Student: The target is translation initiation factor 1A, with this sequence: MINKNKKKQNNPDNEEEQITEARVRFPKKGELFGIIESRLGCGRMNVICSDGKTRIGRVPGKFKRRLWLREADVVIIKKWEFQGDKKGDVLYKYRKSQIGFLKKKNYLKSLNL

The starting nanobody, numbered sequentially along its chain, is: QVQLVESGGGLVQAGGSLRLSCAASESISDIFAIGWFRQAPGPEREFVATIIIFFGVPYYRNSVKGRFTISRDNAKNTVYLQMNNMKPEDTAVYYCAAPNLKPTPRRRLRWYWGQGTQVTVSS

Predicted structure:
Amino acid sequence: MINKNKKKQNNPDNEEEQITEARVRFPKKGELFGIIESRLGCGRMNVICSDGKTRIGRVPGKFKRRLWLREADVVIIKKWEFQGDKKGDVLYKYRKSQIGFLKKKNYLKSLNL
Amino acid sequence: QVQLVESGGGLVQAGGSLRLSCAASESISDIFAIGWFRQAPGPEREFVATIIIFFGVPYYRNSVKGRFTISRDNAKNTVYLQMNNMKPEDTAVYYCAAPNLKPTPRRRLRWYWGQGTQVTVSS
């Protein structure tokens, strides 16, 4: 395992913000925000999703070593092609610092109306 | 724990507009999401719209997309649902709801619900 994200040391306004924004993943088509409601065992969990549905979420095997999920974690879940209203794959977990950063940016944006 | 109070319901003619408000007892900037749900005569409450407060990203039920707009005002701790081009099938009790984000070692995350506000669309 080589590289961490030692990309730039300079803090230029646009490059740093673009890098920071590029590091914050947003749901793609077929994906939703979710919150982990509870763990069900065997790598399954209930996920409250941003479309108002609760799904059984799984972490795909190739991500299991990277995704350690707890209740109240904010995640990205990808709906399954079949039974997508009931099941999905959890692909990403937001760190608390990422949530804090986005709340700050959105707060400033809300003040500008 | 957050308390939610809906207002702005009422009677409106088809094609008309109405704006619902959901006032939160706590700063909404600390709430993951606030959503609107509705219950028509019948057994089930259906999803209408959600805004992910952290990201400012809205989600809509397909049947209201383009007609309804969810928005927020963090300074007023309020989320709005602007309902335009209303139809008789939009008649329902509208509820706002938010998931409980605060850690509770023994409790599952649940949606906290307001008391509801009646919206009636006459033809």
């Amino acid at each position: 395992m080589i590289n961490k994200n030692k990309k730039k040391q300079n803090n230029p306004d646009n490059e740093e913000e673009q890098i920071t924004e590029a590091r914050v993943r947003f749901p793609k088509k077929g994906e939703l925000f979710g919150i982990i409601e509870s763990r069900l065992g065997c790598g399954r969990m209930n996920v409250i999703c941003s479309d108002g549905k609760t799904r059984i979420g799984r972490v795909p095997g190739k991500f299991k070593r990277r995704l350690w999920l707890r209740e109240a974690d904010v995640v990205i879940i990808k709906k399954w092609e079949f039974q997508g209203d009931k099941k999905g794959d959890v692909l990403y977990k937001y760190r608390k610092s990422q949530i804090g950063f986005l709340k700050k940016k959105n707060y400033l944006k809300s003040l500008n109306l | 724990q957050v308390q939610l109070v809906e207002s702005g319901g009422g009677l409106v003619q088809a094609g008309g507009s109405l704006r619902l408000s959901c006032a939160a007892s706590e700063s909404i900037s600390d709430i993951f999401a606030i959503g609107w749900f509705r219950q028509a005569p019948g057994p089930e409450r259906e999803f209408v719209a959600t805004i992910i407060i952290f990201f400012g990203v809205p989600y809509y039920r397909n049947s209201v997309k383009g007609r309804f707009t969810i928005s927020r005002d963090n300074a007023k701790n309020t989320v709005y649902l602007q309902m335009n081009n209303m139809k008789p099938e939009d008649t329902a009790v509208y509820y706002c709801a938010a998931p409980n984000l605060k850690p509770t070692p023994r409790r599952r995350l649940r949606w906290y619900w307001g008391q509801g506000t009646q919206v009636t669309v006459s033809s």

Tutor: All structures and binding effects here are computational predictions, with no experimental measurements behind them.

Student: What happens with I to Y at position 52 and Y to E at position 59, both in CDR2?

Tutor: The candidate is a poorer predicted binder than the starting design, which remains our reference. Binder I52 and Y59 both lie against target F33 and S50, and Y59 also reaches target L32. Tyrosine may crowd position 52, and glutamate puts charge beside greasy side chains, but the new pose is too uncertain to tell.

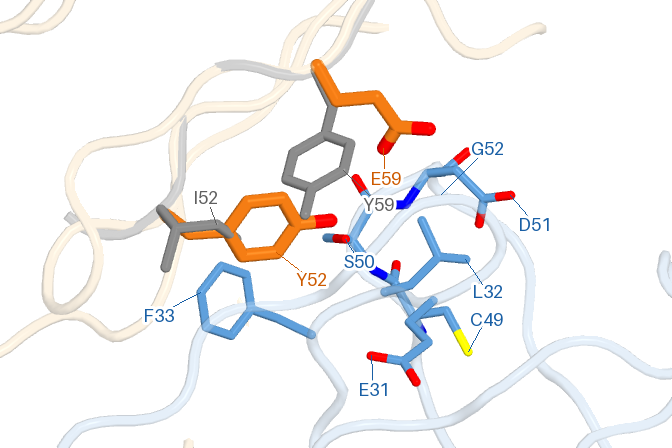
I to Y at position 52 and Y to E at position 59 are overlaid on the earlier pose near target L32, F33 and S50, with old side chains gray, new ones orange and target residues blue. These views use one predicted model apiece and draw its polar contacts as dashes; the text goes by what most predictions agree on, which may be fewer bonds.

Student: And P to K at position 103 with L to T at position 109, in CDR3?

Tutor: The modelled interaction gets much stronger, making this the reference. Binder P103 had no stable contact, whereas lysine forms a salt bridge with target E71. Binder T109 gives up leucine's packing on target I35 and A72, and framework R72 loses its hydrogen bond to target N106. The new charge pair plausibly drives the gain, though neither mutation is tested alone.

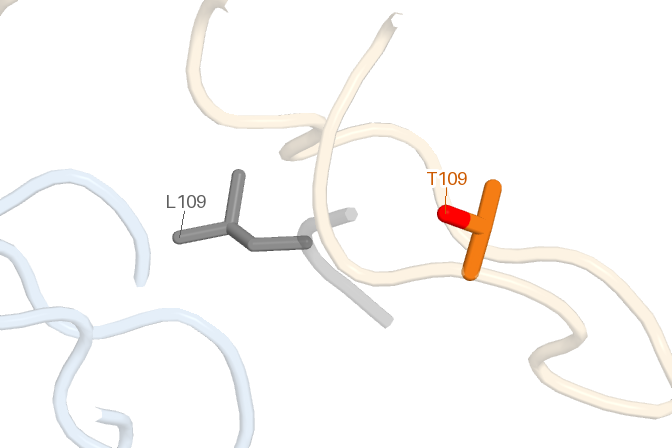
L to T at position 109 is shown with the old binder overlaid on the new pose and no target residue near enough to draw.

Student: What about T to Y at position 50 and Y to V at position 59?

Tutor: This scores far below the reference, with no reliable pose. Binder T50 donates a hydrogen bond to the backbone of target S50, which a much longer tyrosine probably cannot reproduce. Valine also removes the ring lying against target L32 and F33.

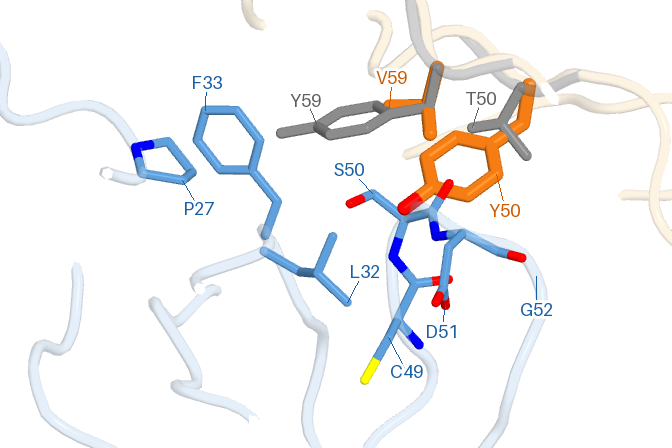
T to Y at position 50 and Y to V at position 59 are overlaid on the earlier pose near target L32, F33 and S50.

Student: Suppose we take F to Q at position 55 and Y to I at position 59.

Tutor: The modelled interaction gets weaker, so neither is kept. Binder F55 in CDR2 contacts target V24, F26, F33, Y94 and L102, while glutamine retains only F33. Binder I59 leaves target L32 and F33 for I48 and G52, still touching S50. Lost hydrophobic packing may be the cost, although the whole pose also shifts.

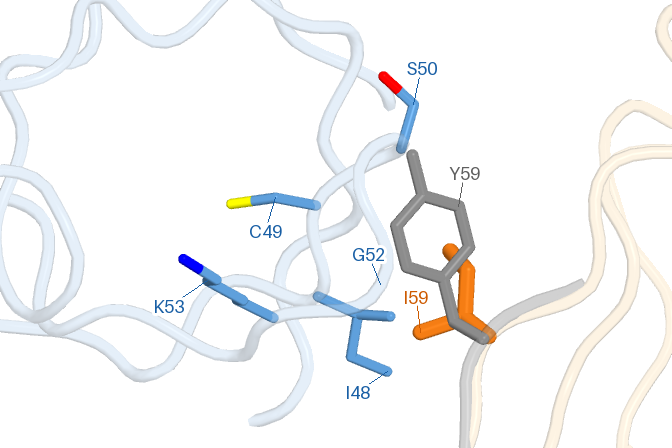
Y to I at position 59 appears near target I48, S50 and G52, with the old binder overlaid on the new pose.

Student: How do F to L at position 32 and F to G at position 55 fare?

Tutor: They give a much poorer predicted binder whose placement is uncertain. In the reference, binder F32 in CDR1 covers target F33, G34, I35 and V74, a nonpolar strand surface suited to a flat ring. Losing that ring and binder F55 together may strip away too much packing.

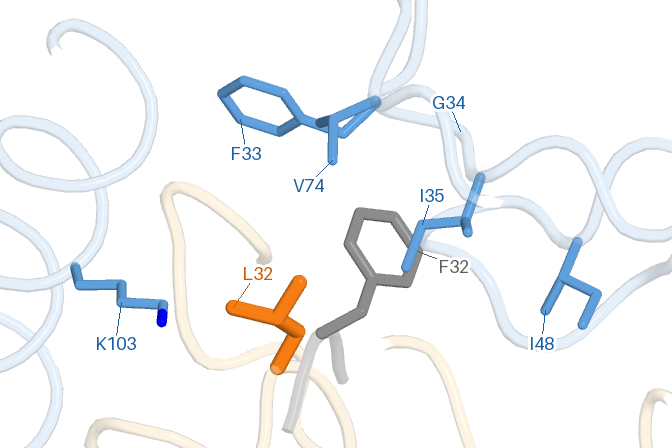
F to L at position 32 is shown near target F33, G34, I35 and V74.

Student: What of D to N at position 30 with R to K at position 107?

Tutor: The candidate scores far below the reference and has no dependable pose. Binder D30 in CDR1 forms a salt bridge with target K103, which neutral asparagine cannot do. Binder R107 in CDR3 has no lasting contact, so the lost charge is the more obvious suspect.

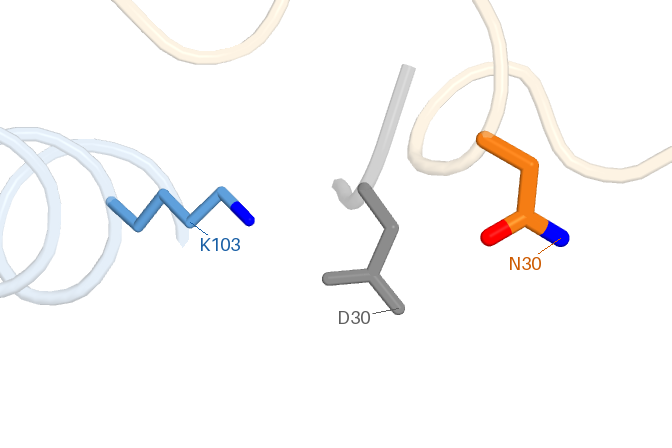
D to N at position 30 is shown beside target K103.

Student: And D to N at position 30 with R to G at position 110?

Tutor: The modelled interaction gets much weaker, again without a trustworthy pose. Binder R110 in CDR3 rests on target T54 and forms a salt bridge with target E37, so the candidate removes two charge pairs. Asparagine at position 30 is common to both of these losses, but is never isolated.

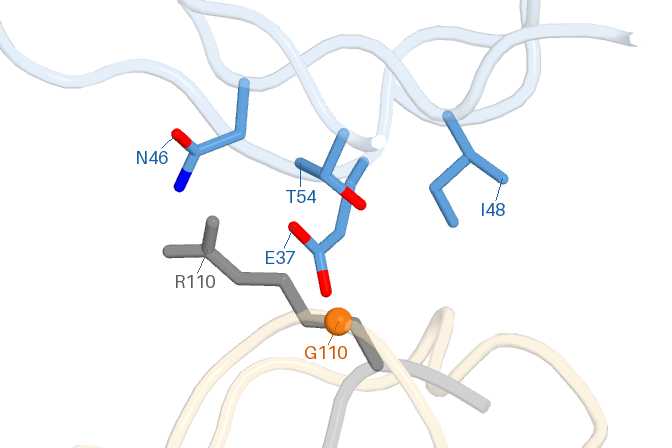
R to G at position 110 is shown near target E37, I48 and T54.

Student: What comes of P to F at position 99 and L to P at position 101?

Tutor: This is a far poorer predicted binder, with unresolved placement. Binder P99 sits on target I48, and binder L101 on target I35, E37 and A72. Moving a proline along CDR3 and adding a bulky ring could reshape the loop that supplies those contacts.

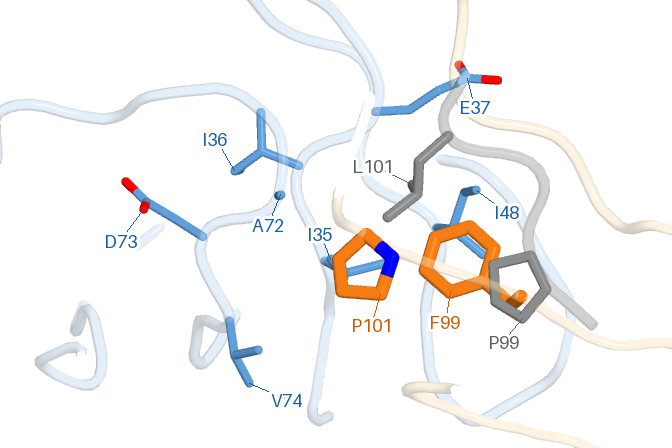
P to F at position 99 and L to P at position 101 are overlaid on the earlier pose near target I35, E37, I48 and A72.

Student: How about Y to F at position 59 and R to F at position 110?

Tutor: The pair scores well below the reference and yields no convincing pose. Binder position 59, next to target L32, F33 and S50, loses only a hydroxyl. Position 110 swaps a positive charge for a large nonpolar ring beside acidic target E37. Either could contribute.

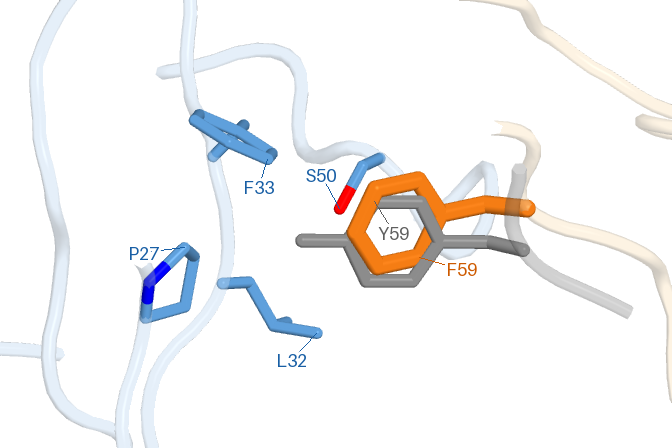
Y to F at position 59 is shown near target P27, L32, F33 and S50.

Student: And Y to N at position 59 with R to N at position 110?

Tutor: The modelled interaction gets far weaker, and the pose is unreliable, so the reference stands. Small, polar asparagine is unlikely to replace tyrosine's packing on target L32 and F33, and it cannot form arginine's salt bridge with target E37.

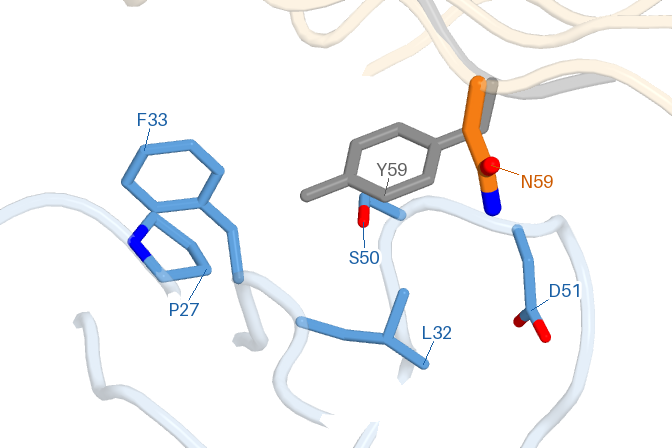
Y to N at position 59 is shown near target L32, F33, S50 and D51.

Student: What about N to Y at position 100 and R to G at position 110?

Tutor: This is a better predicted binder and becomes the reference. Binder position 100 only grazes target E37 and I48, before and after. Glycine gives up the salt bridge with target E37, while neighbouring binder W111 gains a hydrogen bond to the backbone of target G52, perhaps because CDR3 settles differently. That salt bridge is therefore dispensable here, and glycine alone seems unlikely to explain the earlier loss alongside asparagine at position 30.

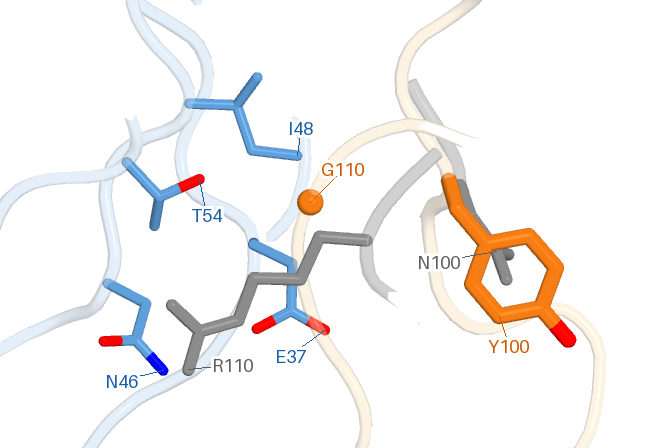
N to Y at position 100 and R to G at position 110 are shown near target E37, I48 and T54.

Student: Where do S to K at position 29 and L to F at position 101 lead?

Tutor: They score far below the reference. Binder S29 only brushes target K103, whereas lysine lies against target Y107. Binder F101 keeps leucine's contacts with target I35 and A72 but loses E37, and binder W111 loses its new hydrogen bond. The ring may displace CDR3, or the lysine may be repelled by target K103.

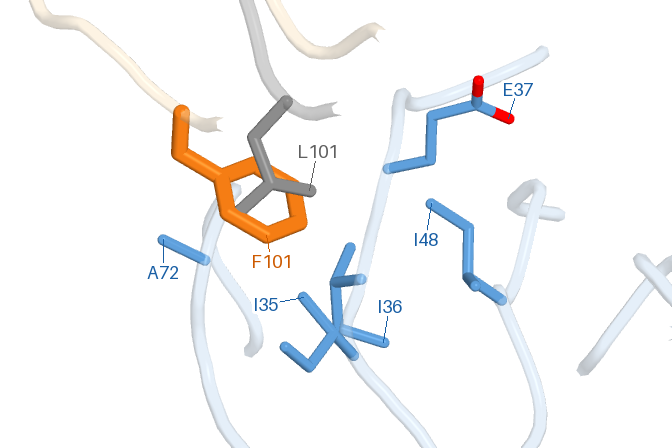
L to F at position 101 is shown near target I35, E37 and A72.

Student: And F to V at position 54 with Y to V at position 59?

Tutor: The result is a much poorer predicted binder. Binder V54 in CDR2 still meets target I99, K103 and N106, but trades V74 for L102. Binder V59 leaves target L32 and F33, touching only S50 and D51, and binder L101 loses target E37 and A72. Two short side chains probably cover this surface less well than two rings.

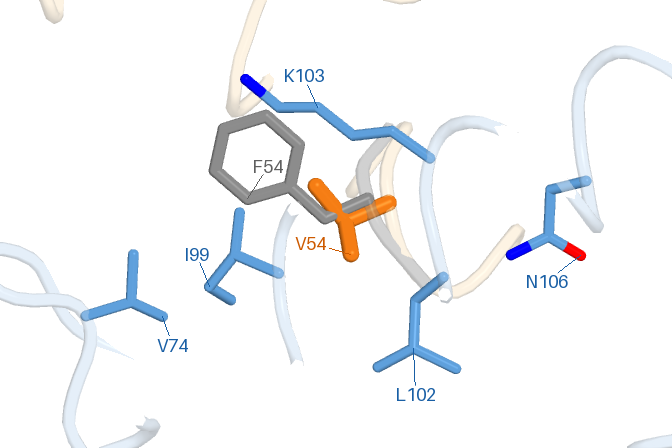
F to V at position 54 is shown near target V74, I99, L102, K103 and N106.

Student: What happens with I to V at position 52 and F to A at position 55?

Tutor: The modelled interaction gets stronger, and this becomes the reference. Binder V52 keeps target F33 but loses S50. Binder A55 also keeps F33, gives up target F26, V74, Y94 and L102, and gains a backbone hydrogen bond to target N106. Meanwhile binder F54 picks up target F33 and L102, and binder S29 gains a backbone hydrogen bond with target K103. The smaller residues may let CDR2 sit closer, so the earlier losses with glutamine and glycine at position 55 need not reflect the missing ring.

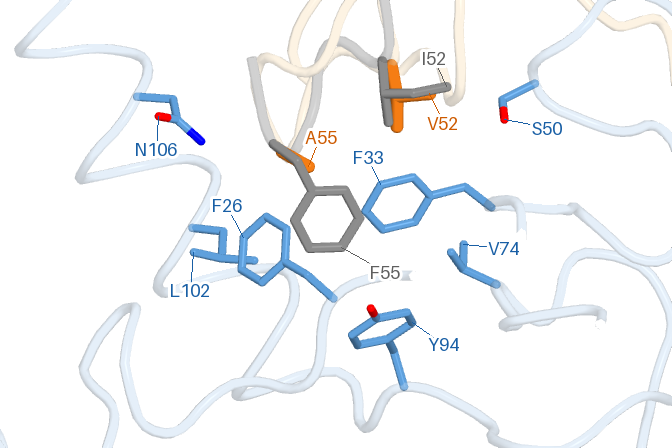
I to V at position 52 and F to A at position 55 are shown near target F26, F33, S50, L102 and N106.

Student: And Y to H at position 59 with G to D at position 110?

Tutor: The candidate scores about level with the reference, which stays. Binder H59 exchanges target L32 and F33 for D51, keeping S50. Binder D110 contacts target I48 and hydrogen-bonds to target T54, but brings negative charge close to target E37. Gains and costs may cancel.

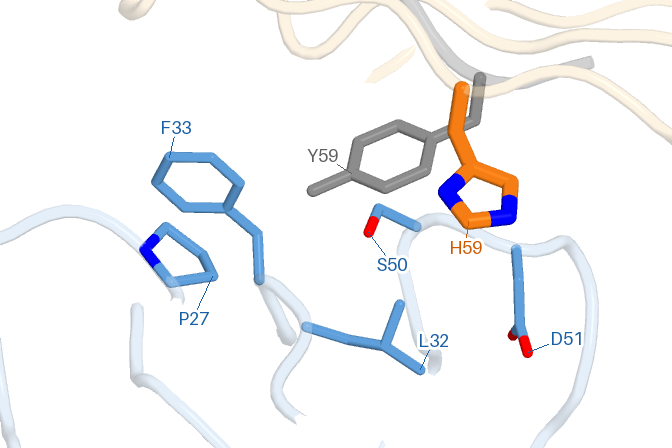
Y to H at position 59 is shown near target L32, F33, S50 and D51.

Student: What about I to F at position 31 and P to V at position 99?

Tutor: This scores above the reference and replaces it. Binder position 31 in CDR1 has no steady contact either way, and V99 rests on target I48 as proline did, so direct contacts do not explain the gain. Elsewhere, binder V52 regains target S50, L101 reaches target I99 but leaves A72, and framework N74 hydrogen-bonds to target S110. Binder D30 loses its salt bridge and W111 its hydrogen bond, so neither appears essential.

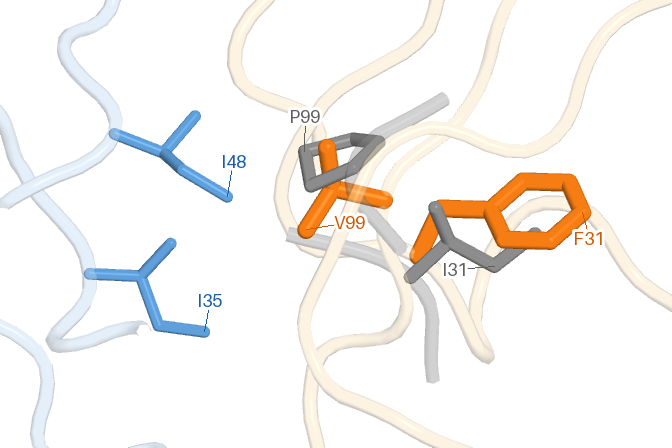
I to F at position 31 and P to V at position 99 are shown with target I35 and I48.

Student: Which design is best overall?

Tutor: That last candidate, a far better predicted binder than the start, with a confidently modelled interface. It carries F31, V52, A55, V99, Y100, K103, T109 and G110: QVQLVESGGGLVQAGGSLRLSCAASESISDFFAIGWFRQAPGPEREFVATIVIFAGVPYYRNSVKGRFTISRDNAKNTVYLQMNNMKPEDTAVYYCAAVYLKKTPRRRTGWYWGQGTQVTVSS

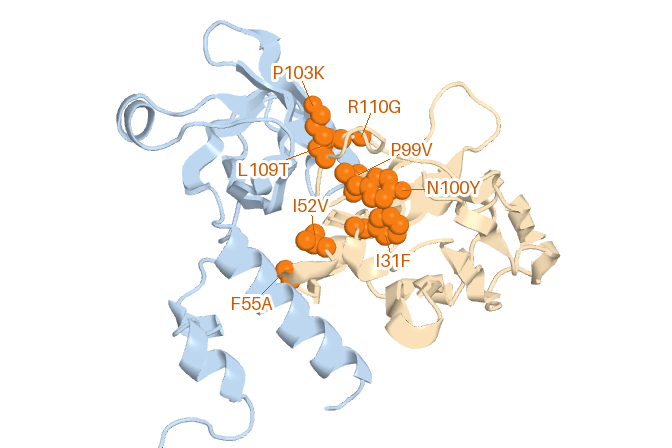
The final complex shows the target in pale blue, the binder in pale orange and side chains differing from the start as orange spheres.

Student: So what does this target want from a binder?

Tutor: The predictions favor hydrophobic cover around target F33. Aromatic binder F32, F54 and Y59 surround it, with F32 extending to target I35 and V74, and F54 to the helix bearing target I99, L102 and K103. Small V52 and A55 fit alongside, while binder V99 and W111 cover target I48.

At the edges, they favor positive binder K103 against target E71, which T109 also hydrogen-bonds in the final design. Binder T50 bonds to the backbone of target S50, and the CDR2 backbone to target N106. Position 110 can do without a side chain.

They argue against shrinking the rings at binder positions 32 and 54, replacing Y59 with a non-aromatic residue, putting large rings at 50, 52, 99 or 101, and using proline at 101 or asparagine at 30. Because every mutation comes paired with another, each of these preferences remains an inference.